The target is a PIN domain-containing protein from Sphingomonadales.

Target sequence: MKLLLDTHVVLWWLRDDPRLGPRSRAMIAGGNNEILVSIATPWEVAIKYRIGKLDESSMAVLDAIGSAGMSVIDIRRPHLEALEKLPKGHGDPFDHFILAQAGAEAATLMTGDRQMAAYGIPCIGIS

Starting binder sequence: SSRFDDDDDDDDEIEEAFYDAMVGLMKIFADYVDENRDNGGGDDDEVIEVYNLLTDLAEELYKEFDEYLE

Predicted starting complex, target first:
């Protein structure tokens, strides 16, 4: 299947963080799925690194993505069109964009945020 | 609801303005990528310059709205 990872999942992967559970790690590493990461993820990381909200650089994130054999996908007009059709939220615009992008790409979003499943786009957790 | 200079404590309106601004930057990014992909090039230094400019603008937005973003 196509799995699009949200930004937290990518960071937990990089950090070997136990919040990303063994089932999810096996799905990412197992070679049976197409693993996608939005360009919005290293962009969000770059911004938050500059303002002191994250310790990881966007280069470290891109290196981890490449080493794991994950594919980076661009921000495209159809992704923004999909975002405009979702209910407007007060949450993180990067998280909402990546969810909309998953829908537009016919991918399943891997996320720890249970509220994302309420948008009617396929999601899986981080167990 | 109406905005007042002395009663400017509606976090929902501020958070919505931040969200809309960030989506606006994403749209600019997408438009630029689409035009450069349609012209058969993804190796243009201009794409990198636009990315850097958008990153600078996003950083300023985050700094401006930091106290309102939870």
């Amino acid at each position: 299947m196509k799995l699009l990872l949200d930004t937290h999942v990518v960071l937990w992967w990089l950090r070997d963080d136990p919040r990303l559970g063994p089932r999810s790690r096996a799905m990412i590493a197992g070679g049976n799925n197409e693993i996608l990461v939005s360009i919005a993820t290293p962009w969000e990381v770059a911004i938050k690194y500059r303002i002191g909200k994250l310790d990881e650089s966007s280069m470290a994130v891109l290196d981890a993505i490449g080493s794991a054999g994950m594919s980076v996908i661009d921000i495209r007009r159809p992704h923004l069109e999909a975002l405009e059709k979702l209910p407007k939220g007060h949450g993180d615009p990067f998280d909402h964009f990546i969810l909309a992008q998953a829908g537009a790409e016919a991918a399943t979003l891997m996320t720890g945020d249970r509220q994302m499943a309420a948008y009617g786009i396929p999601c899986i957790g981080i167990s | 609801s109406s905005r007042f200079d002395d009663d400017d404590d509606d976090d929902d309106e501020i958070e919505e303005a931040f969200y809309d601004a960030m989506v606006g930057l994403m749209k600019i990014f997408a438009d630029y990528v689409d035009e450069n992909r349609d012209n058969g090039g993804g190796d243009d230094d201009e794409v990198i310059e636009v990315y850097n400019l958008l990153t600078d603008l996003a950083e300023e937005l985050y700094k401006e709205f930091d106290e309102y973003l939870e």

All structures and binding outcomes here are computed predictions, not measurements.

Step 1 mutates the binder's Arg37 to Glu in helix 1 and Asp66 to Thr in helix 2. The mutant should bind less avidly than the starting design, which remains the template for further mutation. Glu37 trades a salt bridge with target Asp74 for one with Arg76, while Thr66 loses the bridge to target Lys53. Either loss could be responsible.

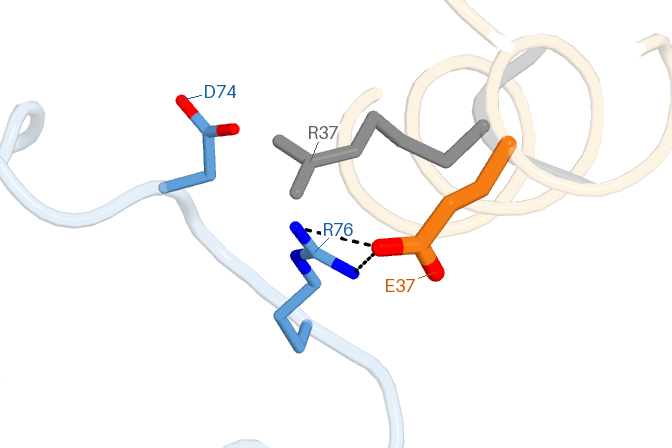
Arg37 to Glu beside target Asp74 and Arg76, with the old side chain gray, the new one orange and target residues blue. Dashes in these pictures mark polar contacts in a single prediction; the text follows the consensus of the predictions, so the two can differ.

Step 2 mutates Met22 to Leu in helix 1 and Glu59 to Asp in helix 2. With both, the complex is predicted to be far less stable. In the template, Met22 rests on target Pro93 and Phe94, and Glu59 pairs with target Arg50. Branched Leu or shorter Asp may fit poorly, but the mutant cannot be placed reliably enough to tell.

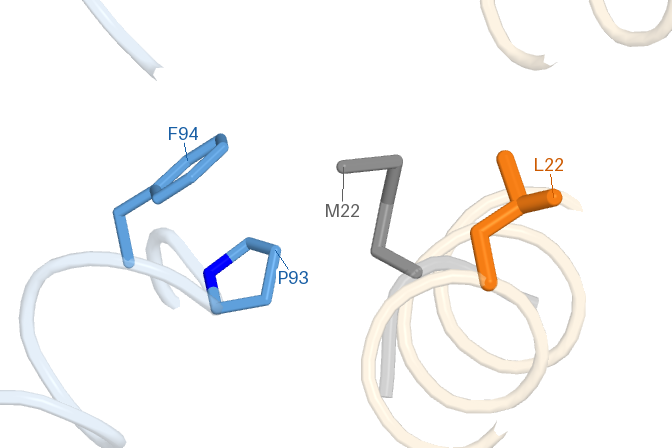
Met22 to Leu, overlaid on the template's pose, with target Pro93 and Phe94.

Step 3 mutates Ala30 to Val in helix 1 and Leu54 to Ile in helix 2. The model estimates greatly diminished binding and finds no dependable arrangement of the pair. Ala30 sits against target Ile75 and Arg76, perhaps leaving no room for Val, while Leu54 only grazes target Trp43. Both replacements are also β-branched, which helices tend to disfavor.

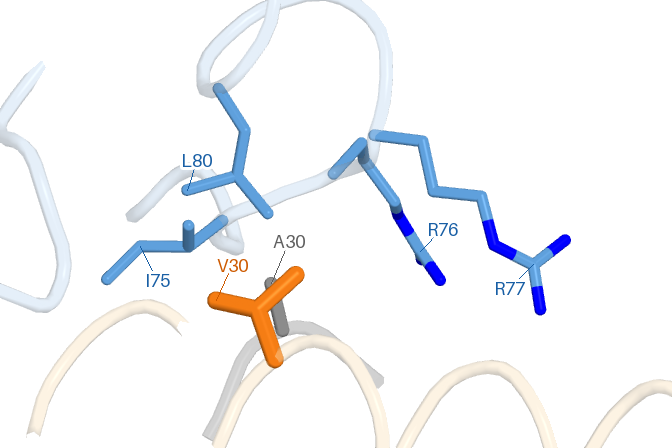
Ala30 to Val among target Ile75, Arg76, Arg77 and Leu80.

Step 4 mutates Asp56 to Tyr and Glu59 to Ala in helix 2. This mutant should bind much as the template does, and is not kept. Both salt bridges to target Arg50 disappear, though Ala59 still touches it. New packing by binder Tyr19 and Thr55 may compensate, or the bridges may contribute little.

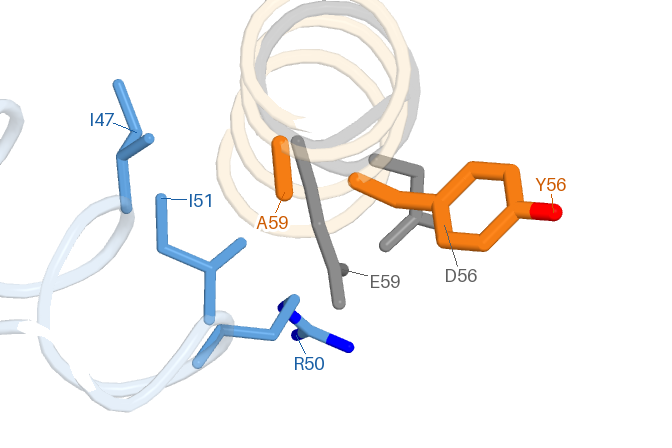
Glu59 to Ala and Asp56 to Tyr, with target Ile47, Arg50 and Ile51.

Step 5 mutates Tyr62 to Gln and Asp66 to Tyr, late in helix 2. If the binder acquires both, a less stable complex is expected. Tyr62 spans target Ile47, Lys48, Ile51 and Phe94, whereas Gln reaches only Ile47. Tyr66 meets target Ile51, apparently too little to repay the lost ring at 62 and the lost Lys53 salt bridge.

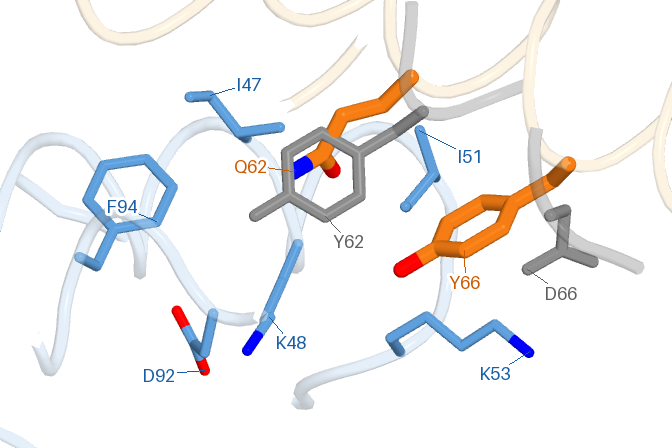
Tyr62 to Gln and Asp66 to Tyr, with target Ile47, Lys48, Ile51, Lys53 and Phe94.

Step 6 mutates Ala58 to Gly and Glu59 to Val in helix 2. The model estimates that binding improves, and this becomes the template. Val59 gives up the salt bridge but lies across target Ile47, Arg50 and Ile51, while Gly58 largely withdraws from Ile47. Binder Thr55 gains target Ala46 and loses its hydrogen bond to Trp43. A nonpolar side chain plausibly suits the two isoleucines, though neither mutation is tested alone.

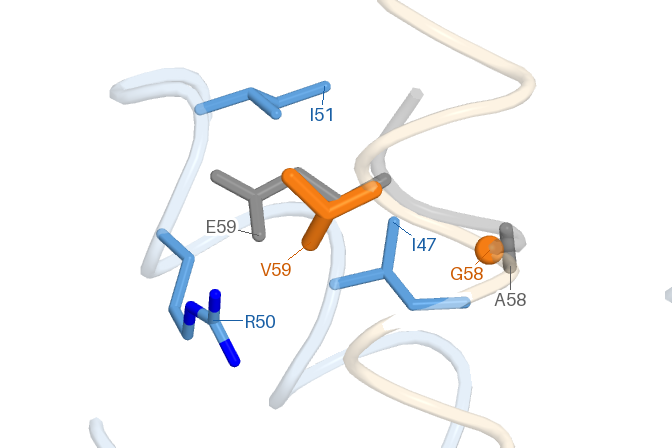
Glu59 to Val and Ala58 to Gly, with target Ile47, Arg50 and Ile51.

Step 7 mutates Glu16 to Gln and Lys27 to Leu in helix 1. The mutant should bind about as avidly as the template, which stays. Salt bridges to target Lys88 and Glu84 go, while Leu27 keeps the contact with target Leu80. These charge pairs seem dispensable, perhaps because water competes for them.

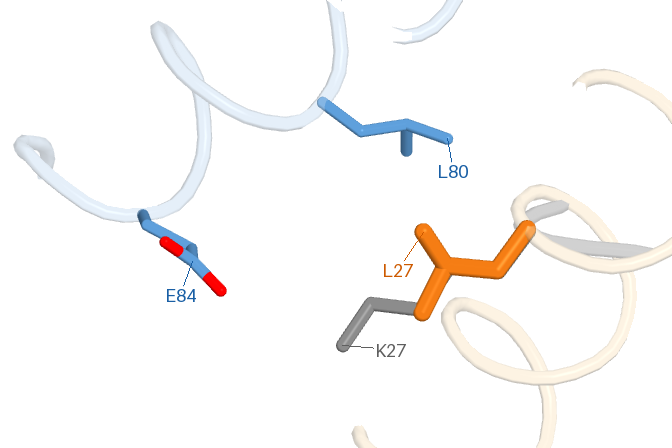
Lys27 to Leu beside target Leu80 and Glu84.

Step 8 mutates Leu25 to Trp in helix 1 and Leu54 to Phe in helix 2. With these, the predicted complex is much less stable. Both leucines lean on target Trp43 in the current template. Phe54 still does, but Trp25 scarcely reaches it, and binder Met26 loses target Pro93. The rings may be too bulky for this site.

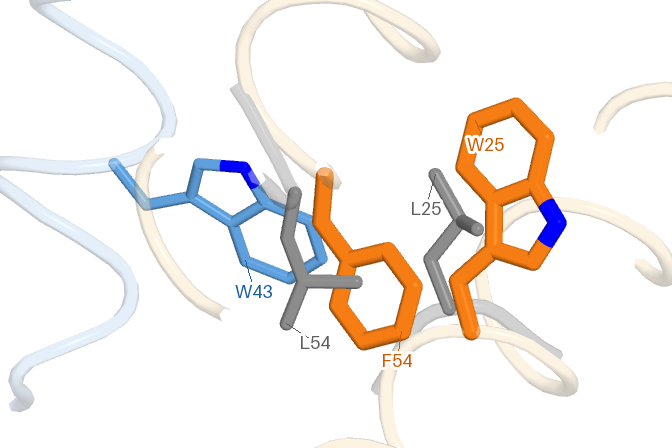
Leu54 to Phe and Leu25 to Trp around target Trp43.

Step 9 mutates Leu54 to Tyr and Asp56 to Leu in helix 2. Computed binding falls sharply. Tyr54 retains the packing and backbone hydrogen bond with target Trp43, and Leu56 touches target Arg50 without a salt bridge. The contacts do not explain so large a drop. Since step 4 tolerates losing that bridge, suspicion falls on the ring at 54.

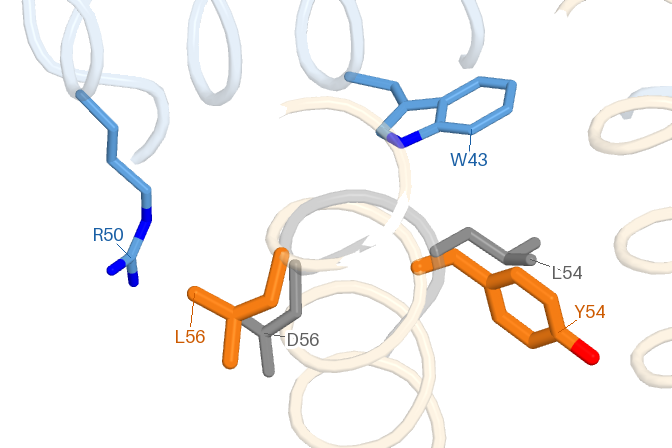
Leu54 to Tyr and Asp56 to Leu, with target Trp43 and Arg50.

Step 10 mutates Tyr51 to Phe and Tyr68 to Leu in helix 2. The mutant should bind more avidly than the template, and replaces it. Tyr51 packs only against target Trp43, whereas Phe51 also reaches Ile39, Pro42 and Ala46. Shedding the hydroxyl probably lets the ring settle into this nonpolar patch. Position 68 has no lasting target contact either way, although an indirect contribution is possible.

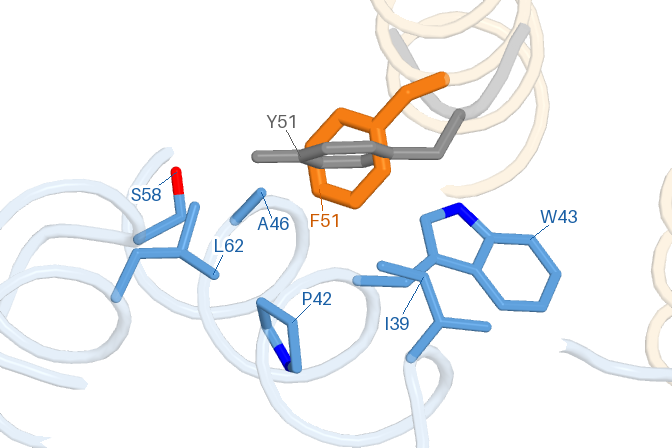
Tyr51 to Phe among target Ile39, Pro42, Trp43, Ala46, Ser58 and Leu62.

Step 11 mutates Lys27 to Glu and Asp38 to Ser in helix 1. Given both, the complex should be about as stable as before, so the template stands. Glu27 still lies on target Leu80 but now faces Glu84 with a like charge, and Ser38 drops the salt bridge to target Arg76. As in step 7, charge at 27 seems to matter little.

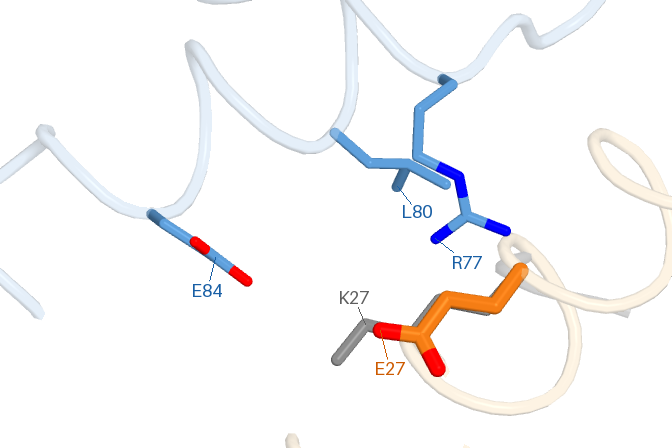
Lys27 to Glu beside target Arg77, Leu80 and Glu84.

Step 12 mutates Asp12 to Glu and Asp38 to Ser, at opposite ends of helix 1. The model estimates essentially unchanged binding, and neither is kept. A glancing contact with target His90 and the bridge to target Arg76 are lost, suggesting that both are peripheral.

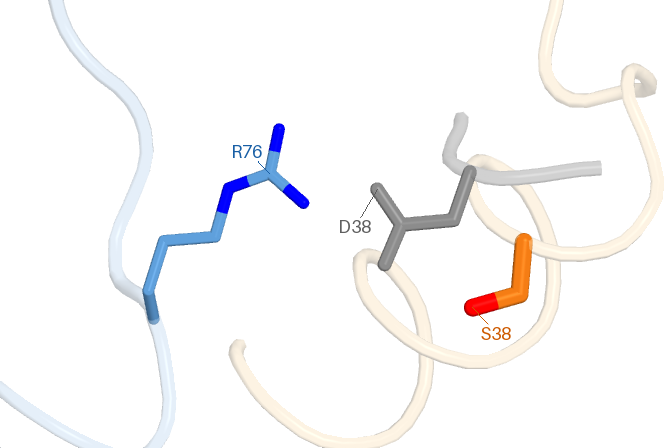
Asp38 to Ser beside target Arg76.

Step 13 mutates Asp20 to Ala and Val33 to Ala in helix 1. The mutant should bind roughly as the template does, and is set aside. Ala20 loses the salt bridge to target Lys88, and binder Arg37 loses its bridge to target Asp74. Ala33 still touches Asp74 and exchanges packing against target Arg76 for a backbone hydrogen bond, which may offset the losses.

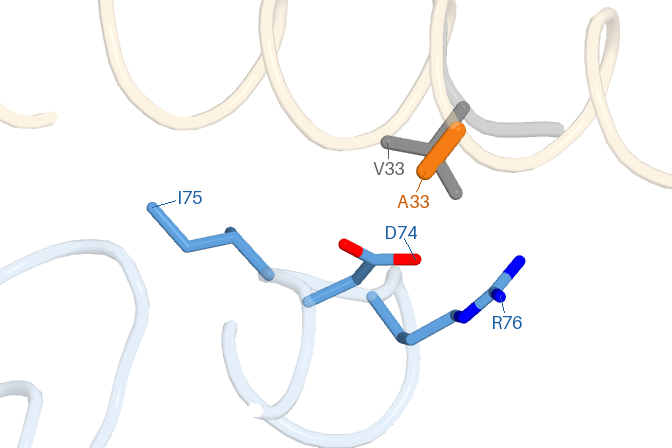
Val33 to Ala with target Asp74, Ile75 and Arg76.

Step 14 mutates Tyr32 to Lys in helix 1 and Leu54 to Met in helix 2. With both, the complex is predicted to be more stable, and they enter the template. Met54 keeps leucine's contacts with target Trp43, while position 32 stays off the interface. Binder Lys27, Arg37 and Phe51 gain packing against target Arg77, Arg76 and Ser58, respectively. Flexible Met may let the helices seat more closely, but its effect cannot be separated from that of Lys32.

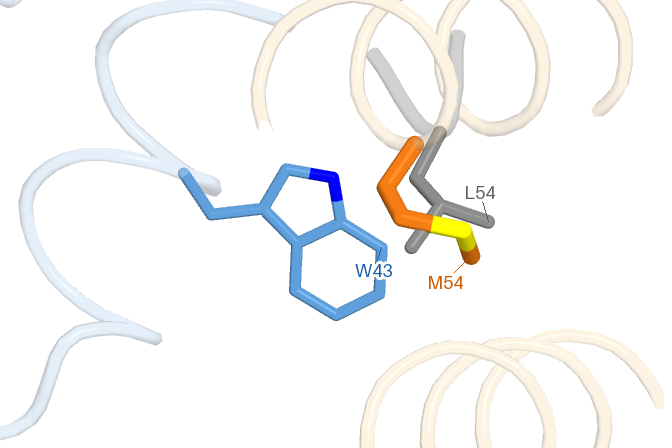
Leu54 to Met beside target Trp43.

Step 15 mutates Glu13 to Ala in helix 1 and Asp45 to Glu in helix 2. Modelled binding hardly moves, and the template stays. Neither position holds a contact with the target before or after, which fits that result.

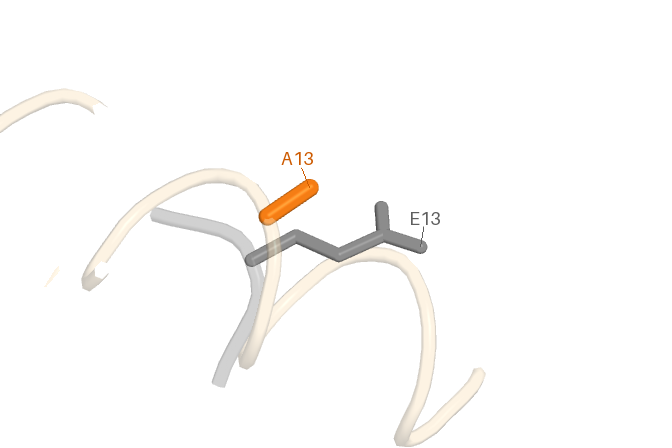
Glu13 to Ala, with no target residue near enough to draw.

Step 16 mutates Asp31 to Tyr in helix 1 and Thr55 to Met in helix 2. The mutant should bind far less avidly than the template. Tyr31 forfeits the salt bridge to target Arg77. Met55 keeps target Ala46 but shifts from Ile47 to Trp43, while binder Phe29 and Phe51 lose target Trp43 and Pro42, respectively. Crowding by Met, the missing bridge or both may be to blame.

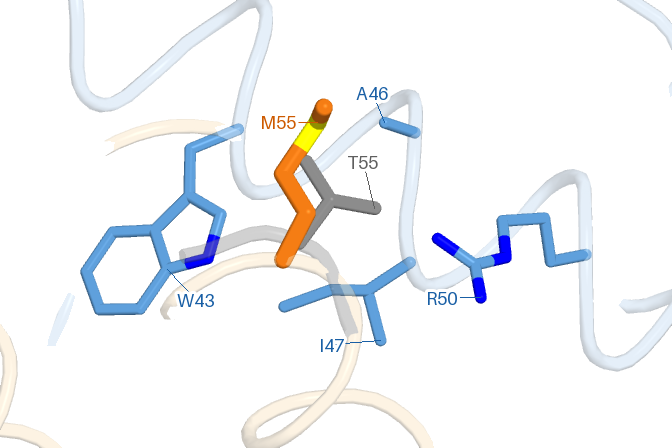
Thr55 to Met among target Trp43, Ala46, Ile47 and Arg50.

The best design is the template from step 14, predicted to bind far better than the start and with a confidently modelled interface. It carries Tyr32 to Lys, Tyr51 to Phe, Leu54 to Met, Ala58 to Gly, Glu59 to Val and Tyr68 to Leu.

Final binder sequence: SSRFDDDDDDDDEIEEAFYDAMVGLMKIFADKVDENRDNGGGDDDEVIEVFNLMTDLGVELYKEFDELLE

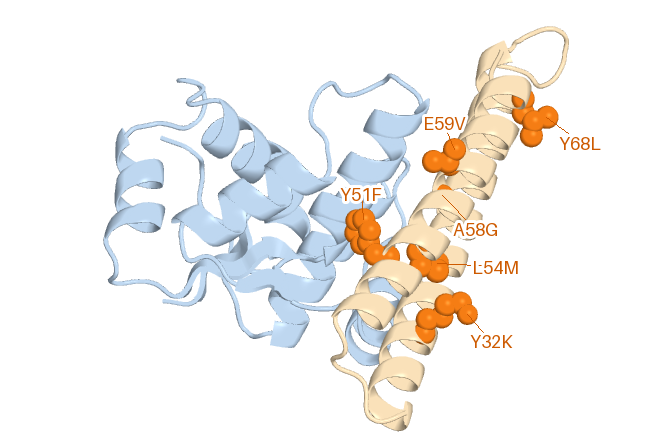
The final complex, with the target pale blue, the binder pale orange and side chains that differ from the start as orange spheres.

For this target, the predictions favor a nonpolar binder face built around the target's Trp43. From helix 1, Met22, Met26, Phe29 and a small Ala30 together cover target Trp43, Ile75, Pro93 and Phe94, and Tyr19 hydrogen-bonds to target His96. On helix 2, the favored residues are Phe at 51 for the patch at target Ile39 and Pro42, flexible Met at 54, compact Thr at 55, and Val at 59 (with Gly58) and aromatic Tyr at 62 over target Ile47 and Ile51.

Salt bridges from binder positions 16, 20, 27, 38, 56 and 59 appear expendable, while those from 31 and 66 are safer kept. The predictions disfavor designs with rings at 25 or 54, β-branching at 30 or 54, Leu at 22, a long side chain at 55 or Gln in place of the ring at 62. Because every step pairs two mutations, each of these single-position preferences is an inference.